Our target was the U6 snRNA-associated Sm-like protein LSm1: MNYMPGTASLIEDIDKKHLVLLRDGRTLIGFLRSIDQFANLVLHQTVERIHVGKKYGDIPRGIFVVRGENVVLLGEIVSENC

Our starting binder was this nanobody: QVQLVQSGGGLVQAGGSLRLSCAASVRVEDLVVAGWYRQAPGKQRELVADIFSNGRTYYADSGKGRFTISRDNAKNTVYLQMNRLKPEDTAVYYCHAIDRADLDEQAWGQGTQVTVSS

Structure prediction before any mutation:
């Protein structure tokens, strides 16, 4: 279920930087490199963004695999972060 | 859990070629990702190449056009073919993989030295 409509959209989003909101409240930012048939997402250069009030910090996670069932929101980040 | 055993590597002259091998204890088609990192003295470990379960590949800029990652499902082995080697490619190369059965664990090979002399 979770992968059917998002799978077609995610194929077009391969190699693009994404923000991923997980069911447990964690936010990930990384480059989407692969989506397998079980809707597992492989991210490269991933950071976990931790919000404290109006500020945030990033924890490097490197390569990170996300189960599609745990994704609440997936969105492409178009602006560059410098 | 997943065991990765590397082979290949060694000393080669600039312009030469090497093929690195990484044998997995599970079926390579069950790996969500498998590939290679490298670490030169005094530098951070960096991604070289990945192959994903659907066969799609990704190459870091440092080896793009010179390196080719592939797999042999019958032998449960991932290969990195490195052509037109440069002294800058000198590093310890590490095979890595993530098994679909255990997405929270990244497996690493033991490392193999590649030395490219001018």
């Amino acid at each position: 279920m979770n992968y059917m409509p998002g799978t077609a959209s995610l194929i077009e989003d391969i190699d693009k930087k994404h923000l991923v909101l997980l069911r447990d409240g964690r936010t990930l930012i990384g480059f989407l490199r692969s989506i397998d048939q079980f809707a597992n997402l492989v991210l490269h250069q991933t950071v976990e963004r931790i919000h404290v009030g109006k500020k945030y910090g990033d924890i490097p996670r490197g390569i990170f695999v996300v189960r599609g069932e745990n994704v609440v929101l997936l969105g492409e980040i178009v602006s560059e972060n410098c | 859990q997943v065991q990765l055993v590397q082979s290949g590597g060694g000393l080669v002259q600039a312009g030469g070629s090497l093929r690195l091998s990484c044998a997995a204890s599970v079926r390579v088609e069950d790996l969500v990702v498998a590939g290679w990192y490298r670490q030169a003295p005094g530098k951070q470990r960096e991604l070289v190449a990945d192959i994903f379960s659907n066969g799609r590949t990704y190459y870091a800029d440092s080896g793009k056009g010179r390196f080719t990652i592939s797999r042999d499902n019958a032998k449960n082995t991932v290969y990195l073919q490195m052509n037109r080697l440069k002294p800058e490619d000198t590093a310890v190369y590490y095979c890595h993989a993530i098994d679909r059965a255990d997405l929270d664990e990244q497996a690493w090979g033991q490392g193999t030295q590649v030395t490219v002399s001018s």

The site lay mostly on the target's strands, with hydrophobic Val42 and Val65 alongside polar Arg33, Asp36, His44 and Arg67, while its loops supplied Ile14, Phe38 and Ile63. The nanobody met it mainly through CDR2 and CDR3. Numbering runs sequentially along each chain, without an antibody scheme. Every verdict on binding came from scoring the interface of a predicted structure, so neither structures nor outcomes were measured. Each mutant was made from, and compared with, the best design so far, which we'll call the reference.

## Tyr58Met

We begin in CDR2, where Tyr58 lay against the target's Arg33 and His44 and hydrogen-bonded to that arginine. Methionine was predicted to be severely damaging. The mutant could not be placed reliably on the target, perhaps because a flexible chain cannot replace a flat aromatic face.

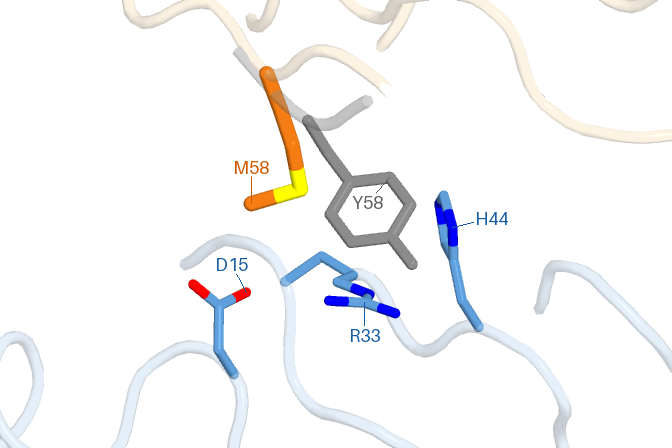
Tyr58Met near target Asp15, Arg33 and His44, with the old side chain gray, the new one orange and target residues blue. Dashes in these pictures mark polar contacts in a single prediction; only those that persist from model to model count as bonds in the text.

## Asp50Ser

In the same loop, Asp50 touched the target's His44 and shared a hydrogen bond with it. With serine, the nanobody was far less likely to bind, by the model. No dependable complex emerged; serine may be too short to stand in for the carboxylate.

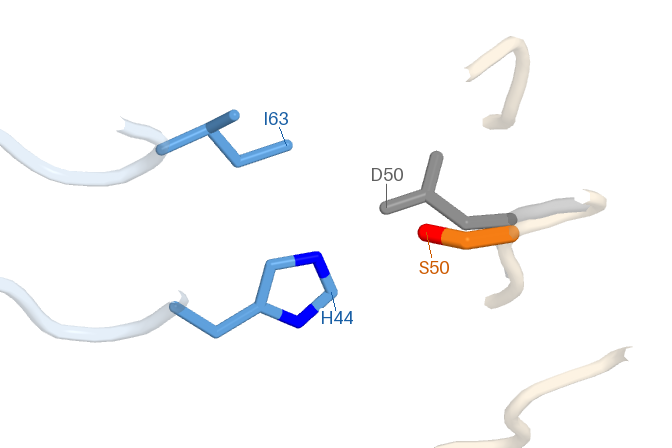
Asp50Ser beside target His44 and Ile63.

## Asp50Gly

Glycine removed that side chain altogether, and with it the partner for target His44. This mutant was far inferior by the score, and its placement was again uncertain. Together, the two mutations suggested that the histidine favored aspartate's reach or charge.

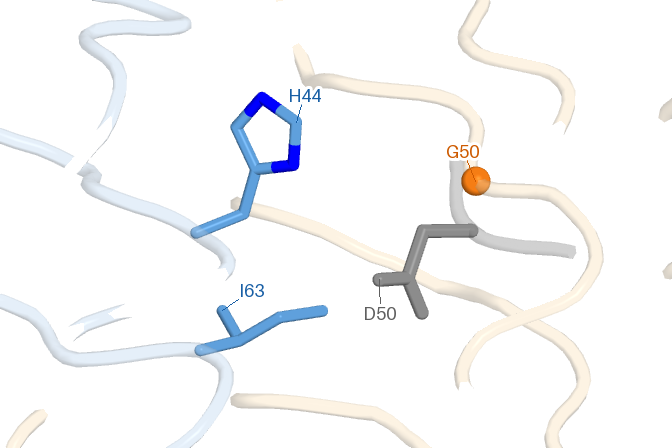
Asp50Gly with target His44 and Ile63.

## Arg56Tyr

The binder's Arg56 touched target Ile14, formed a salt bridge with Asp15 and hydrogen-bonded to the backbone of Arg33. Tyrosine made binding much less likely, by the model. There was no trustworthy arrangement to inspect, but a neutral ring probably could not reproduce arginine's polar links.

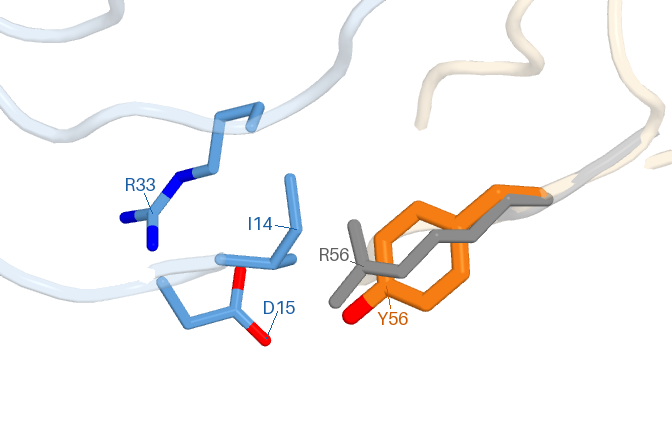
Arg56Tyr laid onto the reference's pose, with target Ile14, Asp15 and Arg33.

## Leu103Ile

Over in CDR3, Leu103 rested on the target's Val65 and Arg67. Its isomer, isoleucine, was predicted to be advantageous, and this mutant became the reference. Ile103 kept both contacts and added target Val66. Elsewhere, the binder's Arg100 backbone gained a hydrogen bond to target Arg67, and its Gln106 gained one to the backbone of target Ile63. Branching closer to the main chain may have settled the loop against this strand.

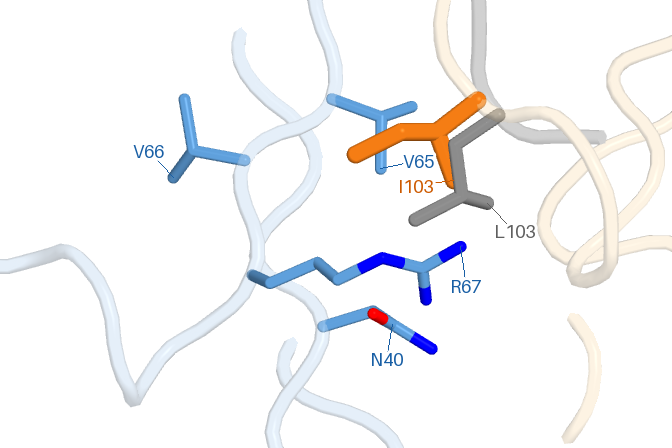
Leu103Ile among target Asn40, Val65, Val66 and Arg67.

## Asp102Asn

Next door in the binder, Asp102 only grazed target Arg67. Asparagine was predicted to be tolerated, leaving the reference unchanged. The contact stayed marginal, so the negative charge apparently contributed little.

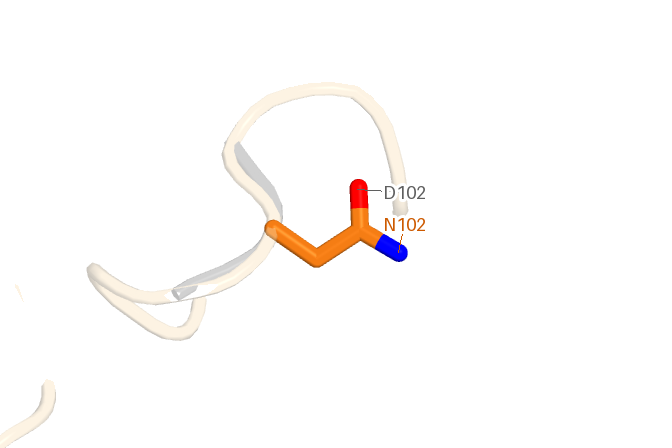
Asp102Asn, with no target residue near enough to draw.

## Asp102Gln

Glutamine put a longer amide in place of the same aspartate, at the fringe of target Arg67. By the score, mutant and reference were about level. Gln102 hardly reached the arginine either, and the hydrogen bond from binder Gln106 to target Ile63 disappeared without evident cost.

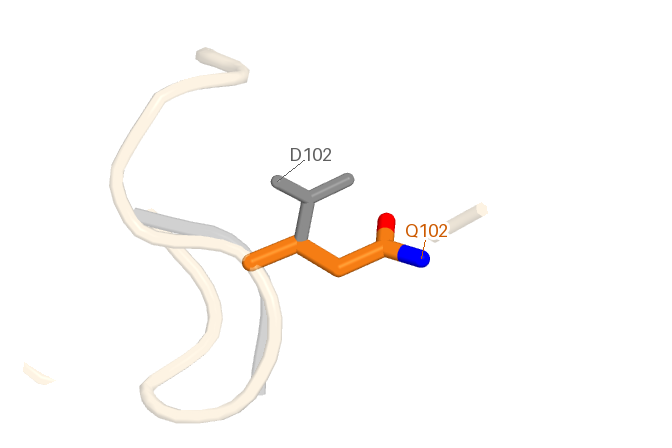
Asp102Gln, with no target residue within drawing range.

## Gln106Trp

Now consider the binder's Gln106 itself, hydrogen-bonded in the reference to the backbone of target Ile63. Tryptophan here was inferior by the score. The ring leaned on Ile63 without that bond, and binder Tyr58 lost its hydrogen bond to target Arg33. Since the previous mutant had shed the Ile63 bond harmlessly, the added bulk seemed the likelier cause.

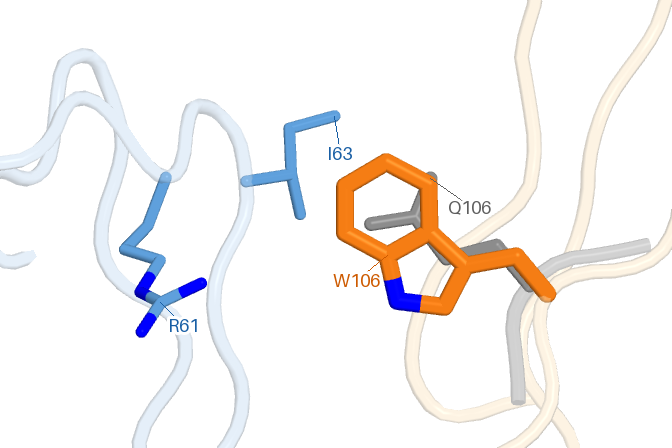
Gln106Trp near target Arg61 and Ile63.

## Asn54His

Back in CDR2, Asn54 brushed the target's Ser34 and Ile35. The histidine mutant was about as likely to bind, by the model, and was not kept. Its ring reached target Asp36, a reminder that an extra contact need not bring a benefit.

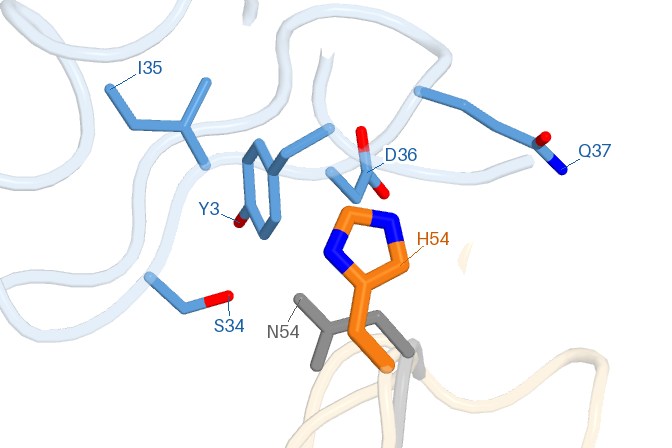
Asn54His with target Ser34, Ile35, Asp36 and Gln37.

## Arg100Lys

In CDR3, Arg100 lay against target Phe38 while its backbone bonded to target Arg67. Lysine, which keeps the positive charge, was predicted to be highly damaging. Both contacts survived, so they did not explain the result. Possibly arginine's flat guanidinium group suited the target's Phe38 and nearby Asp36 in a way that an amine could not.

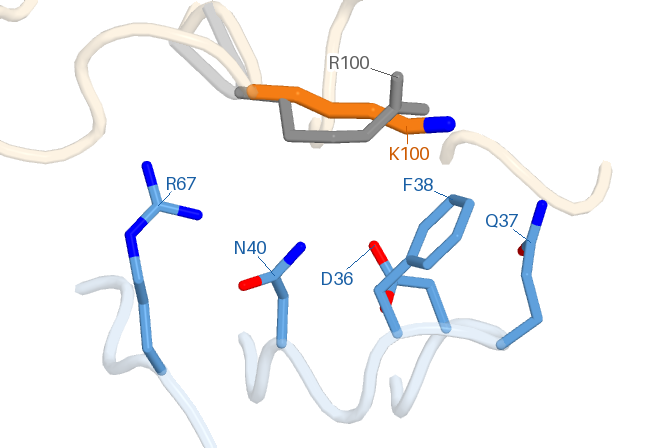
Arg100Lys among target Asp36, Phe38, Asn40 and Arg67.

## Tyr58Asp

Aspartate put a negative charge where the binder's Tyr58 had covered target Arg33 and His44. By the model, binding became far less likely. Asp58 did form a salt bridge with Arg33, but it no longer touched His44. The binder's Val33 and Arg56 also lost contact with target Ile63 and Ile14, respectively. A charge pair seemingly could not make up for the ring.

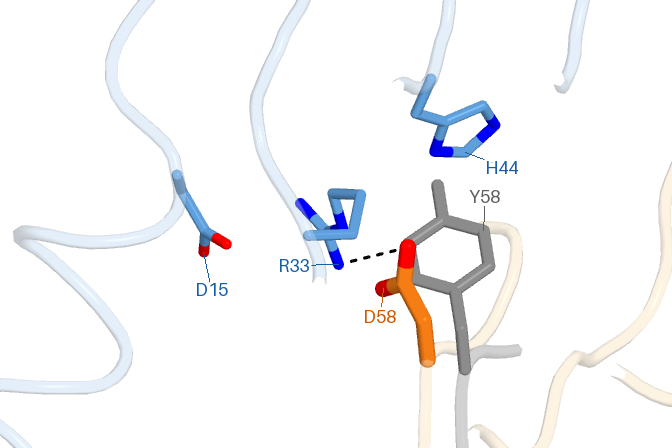
Tyr58Asp near target Asp15, Arg33 and His44.

## Ala101Glu

The binder's Ala101 made only glancing contact with target Arg67. Glutamate was predicted to be tolerated, and the reference stood. Despite the opposite charges, no salt bridge appeared, probably because this position was poorly placed to engage the arginine.

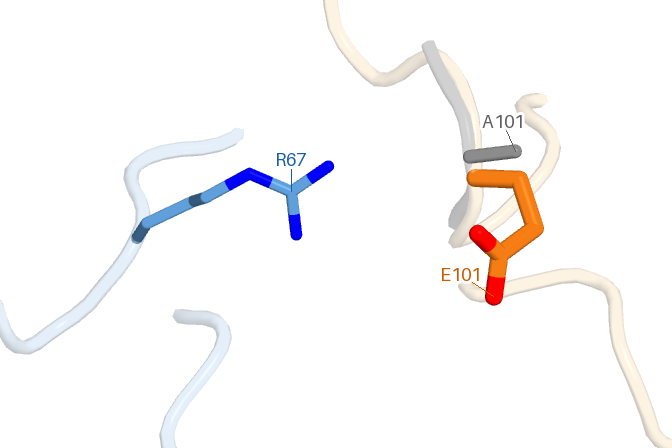
Ala101Glu beside target Arg67.

## Arg100Ser

Serine cut back the binder's Arg100, which had its side chain on target Phe38 and its backbone bonded to target Arg67. The score placed this mutant as inferior. The backbone bond remained, while the Phe38 contact vanished. That loss may have mattered, although lysine had kept the contact and fared worse.

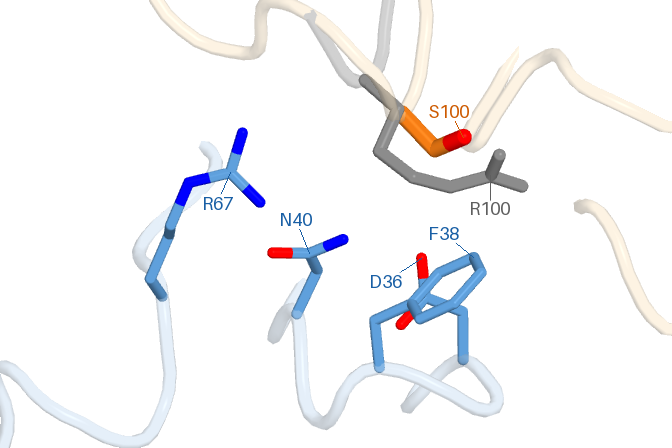
Arg100Ser with target Asp36, Phe38, Asn40 and Arg67.

## Arg56Met

Methionine offered a long, uncharged chain in place of binder Arg56, which had reached the target's Ile14, Asp15 and the backbone of Arg33. This mutant was less likely to bind, by the model. Met56 merely skimmed Ile14, with neither the salt bridge nor the hydrogen bond. As with tyrosine, the missing charged tip was a plausible cause.

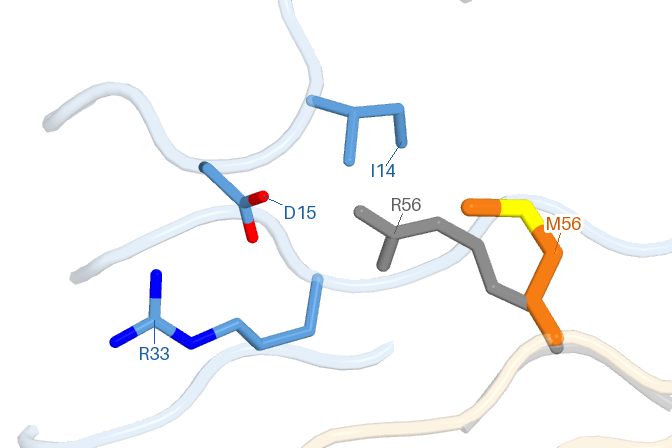
Arg56Met near target Ile14, Asp15 and Arg33.

## Arg100Tyr

What about an aromatic ring where binder Arg100 met target Phe38? Tyrosine was predicted to be damaging. It touched target Phe38 and Asn40 and retained the backbone bond to Arg67. Binder Asp50 also gained packing against target His44, while binder Gln106 lost its bond to target Ile63. All three replacements thus pointed to something particular to arginine, perhaps its pairing with target Asp36, seen in the starting design.

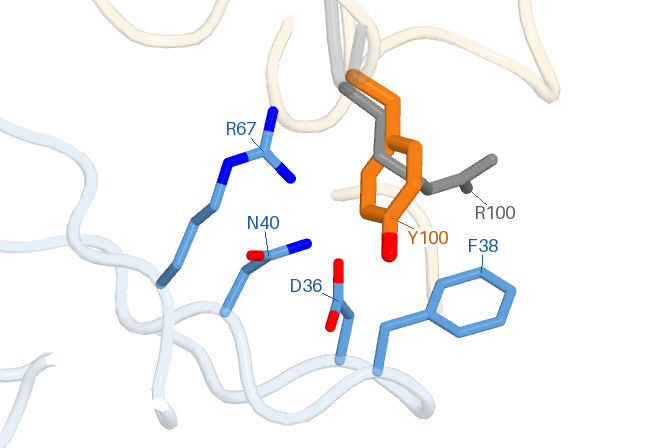
Arg100Tyr among target Asp36, Phe38, Asn40 and Arg67.

## Tyr58Trp

Tryptophan brought a larger ring and no hydroxyl to the place where binder Tyr58 touched target Arg33 and His44 and bonded to the arginine. The mutant was superior by the score and became the reference, now carrying Leu103Ile+Tyr58Trp. Trp58 covered both target residues without the hydrogen bond. In the binder, framework residues Tyr37 and Leu47 came against target Ile63 as Val33 and Gln106 let go of it, and Asp50 gained packing against target His44. Given the methionine and aspartate results, a broad aromatic face probably mattered more here than a polar link.

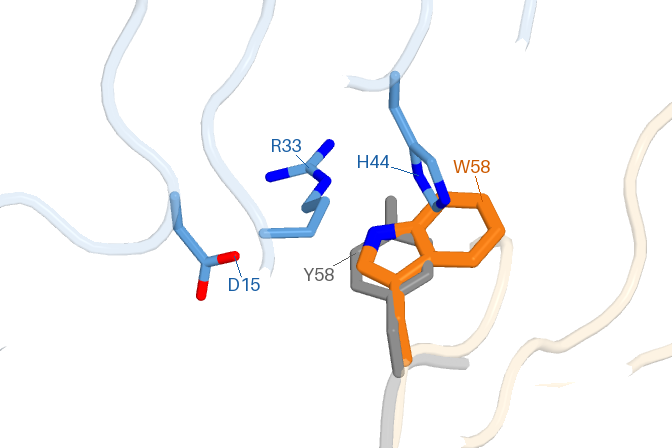
Tyr58Trp near target Asp15, Arg33 and His44.

## Asn54Ser

Serine shortened the binder's Asn54, which lay just within reach of target Ser34 and Ile35. The mutation was predicted to be tolerated and was not carried forward. Ser54 kept only a light touch on Ser34, consistent with a position at the rim of the interface.

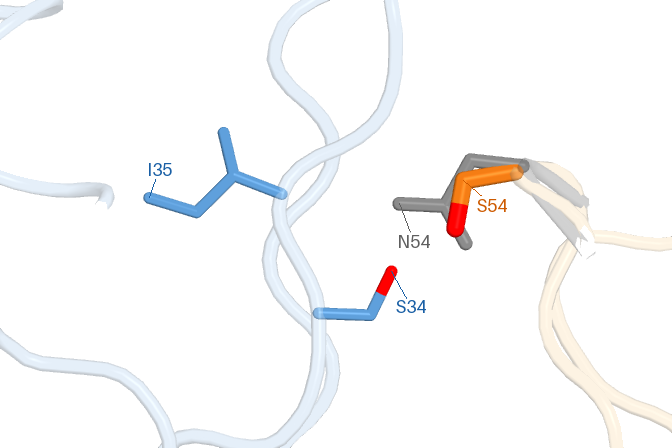
Asn54Ser beside target Ser34 and Ile35.

## Ile103Tyr

Tyrosine replaced the binder's Ile103, which sat against target Val65, Val66 and Arg67. By the score, the result was far inferior. Tyr103 kept Val65 and Arg67 but missed Val66, and the backbone bond from binder Arg100 to target Arg67 was gone. New hydrogen bonds, from binder Ser53 to target Asp36 and from binder Asn54 to the backbone of target Ile35, did not compensate. The ring may have been too bulky for CDR3 to lie close to the strand.

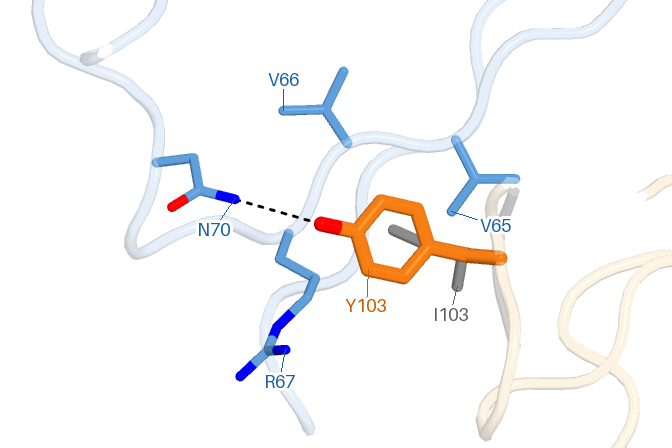
Ile103Tyr with target Val65, Val66, Arg67 and Asn70.

## Ser53Ile

In CDR2, Ser53 scarcely met target Asp36. With isoleucine, binding was about as likely, by the model, so the reference stayed. Ile53 rested on target Asp36 and Phe38; perhaps the gain in hydrophobic contact was offset by covering a charged group.

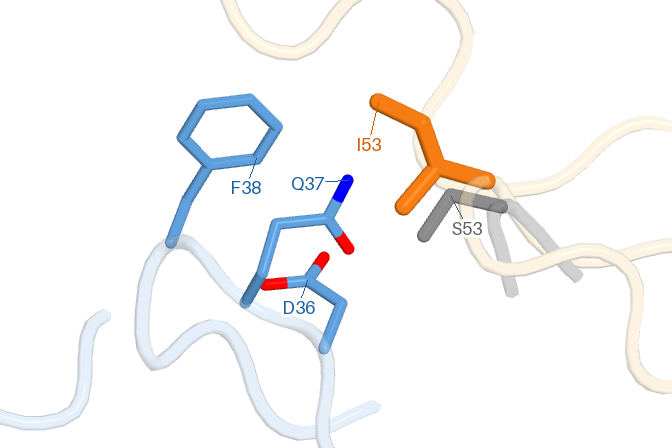
Ser53Ile near target Asp36, Gln37 and Phe38.

## What the predictions favored

The best design overall was Leu103Ile+Tyr58Trp: QVQLVQSGGGLVQAGGSLRLSCAASVRVEDLVVAGWYRQAPGKQRELVADIFSNGRTWYADSGKGRFTISRDNAKNTVYLQMNRLKPEDTAVYYCHAIDRADIDEQAWGQGTQVTVSS

It was far superior to the starting nanobody by the score, although confidence in its predicted interface was only moderate.

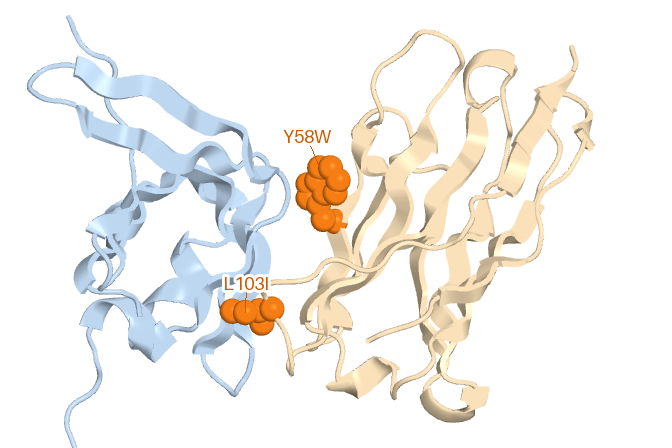
The whole final complex, with the target pale blue, the binder pale orange and the binder's Trp58 and Ile103 side chains as orange spheres.

So what did LSm1 want from a binder? In CDR2, the predictions favored a broad aromatic at position 58, preferably tryptophan, over target Arg33 and His44, with aspartate at 50 to partner that histidine. Arginine at 56 beat both neutral replacements, though it was no longer among the main contacts in the final complex. In CDR3, they favored arginine specifically at 100, beside target Asp36 and Phe38, and compact, branched isoleucine at 103, along target Val65 to Arg67. The binder's Val32, Tyr37, Leu47, Phe52 and Ile98 completed the packing but were never varied.

The predictions argued against removing the ring at binder position 58, shortening Asp50, exchanging Arg100 even for lysine, or placing large aromatics at 103 or 106. The binder's rim positions 53, 54, 101 and 102 accepted the mutations tried, with no predicted gain.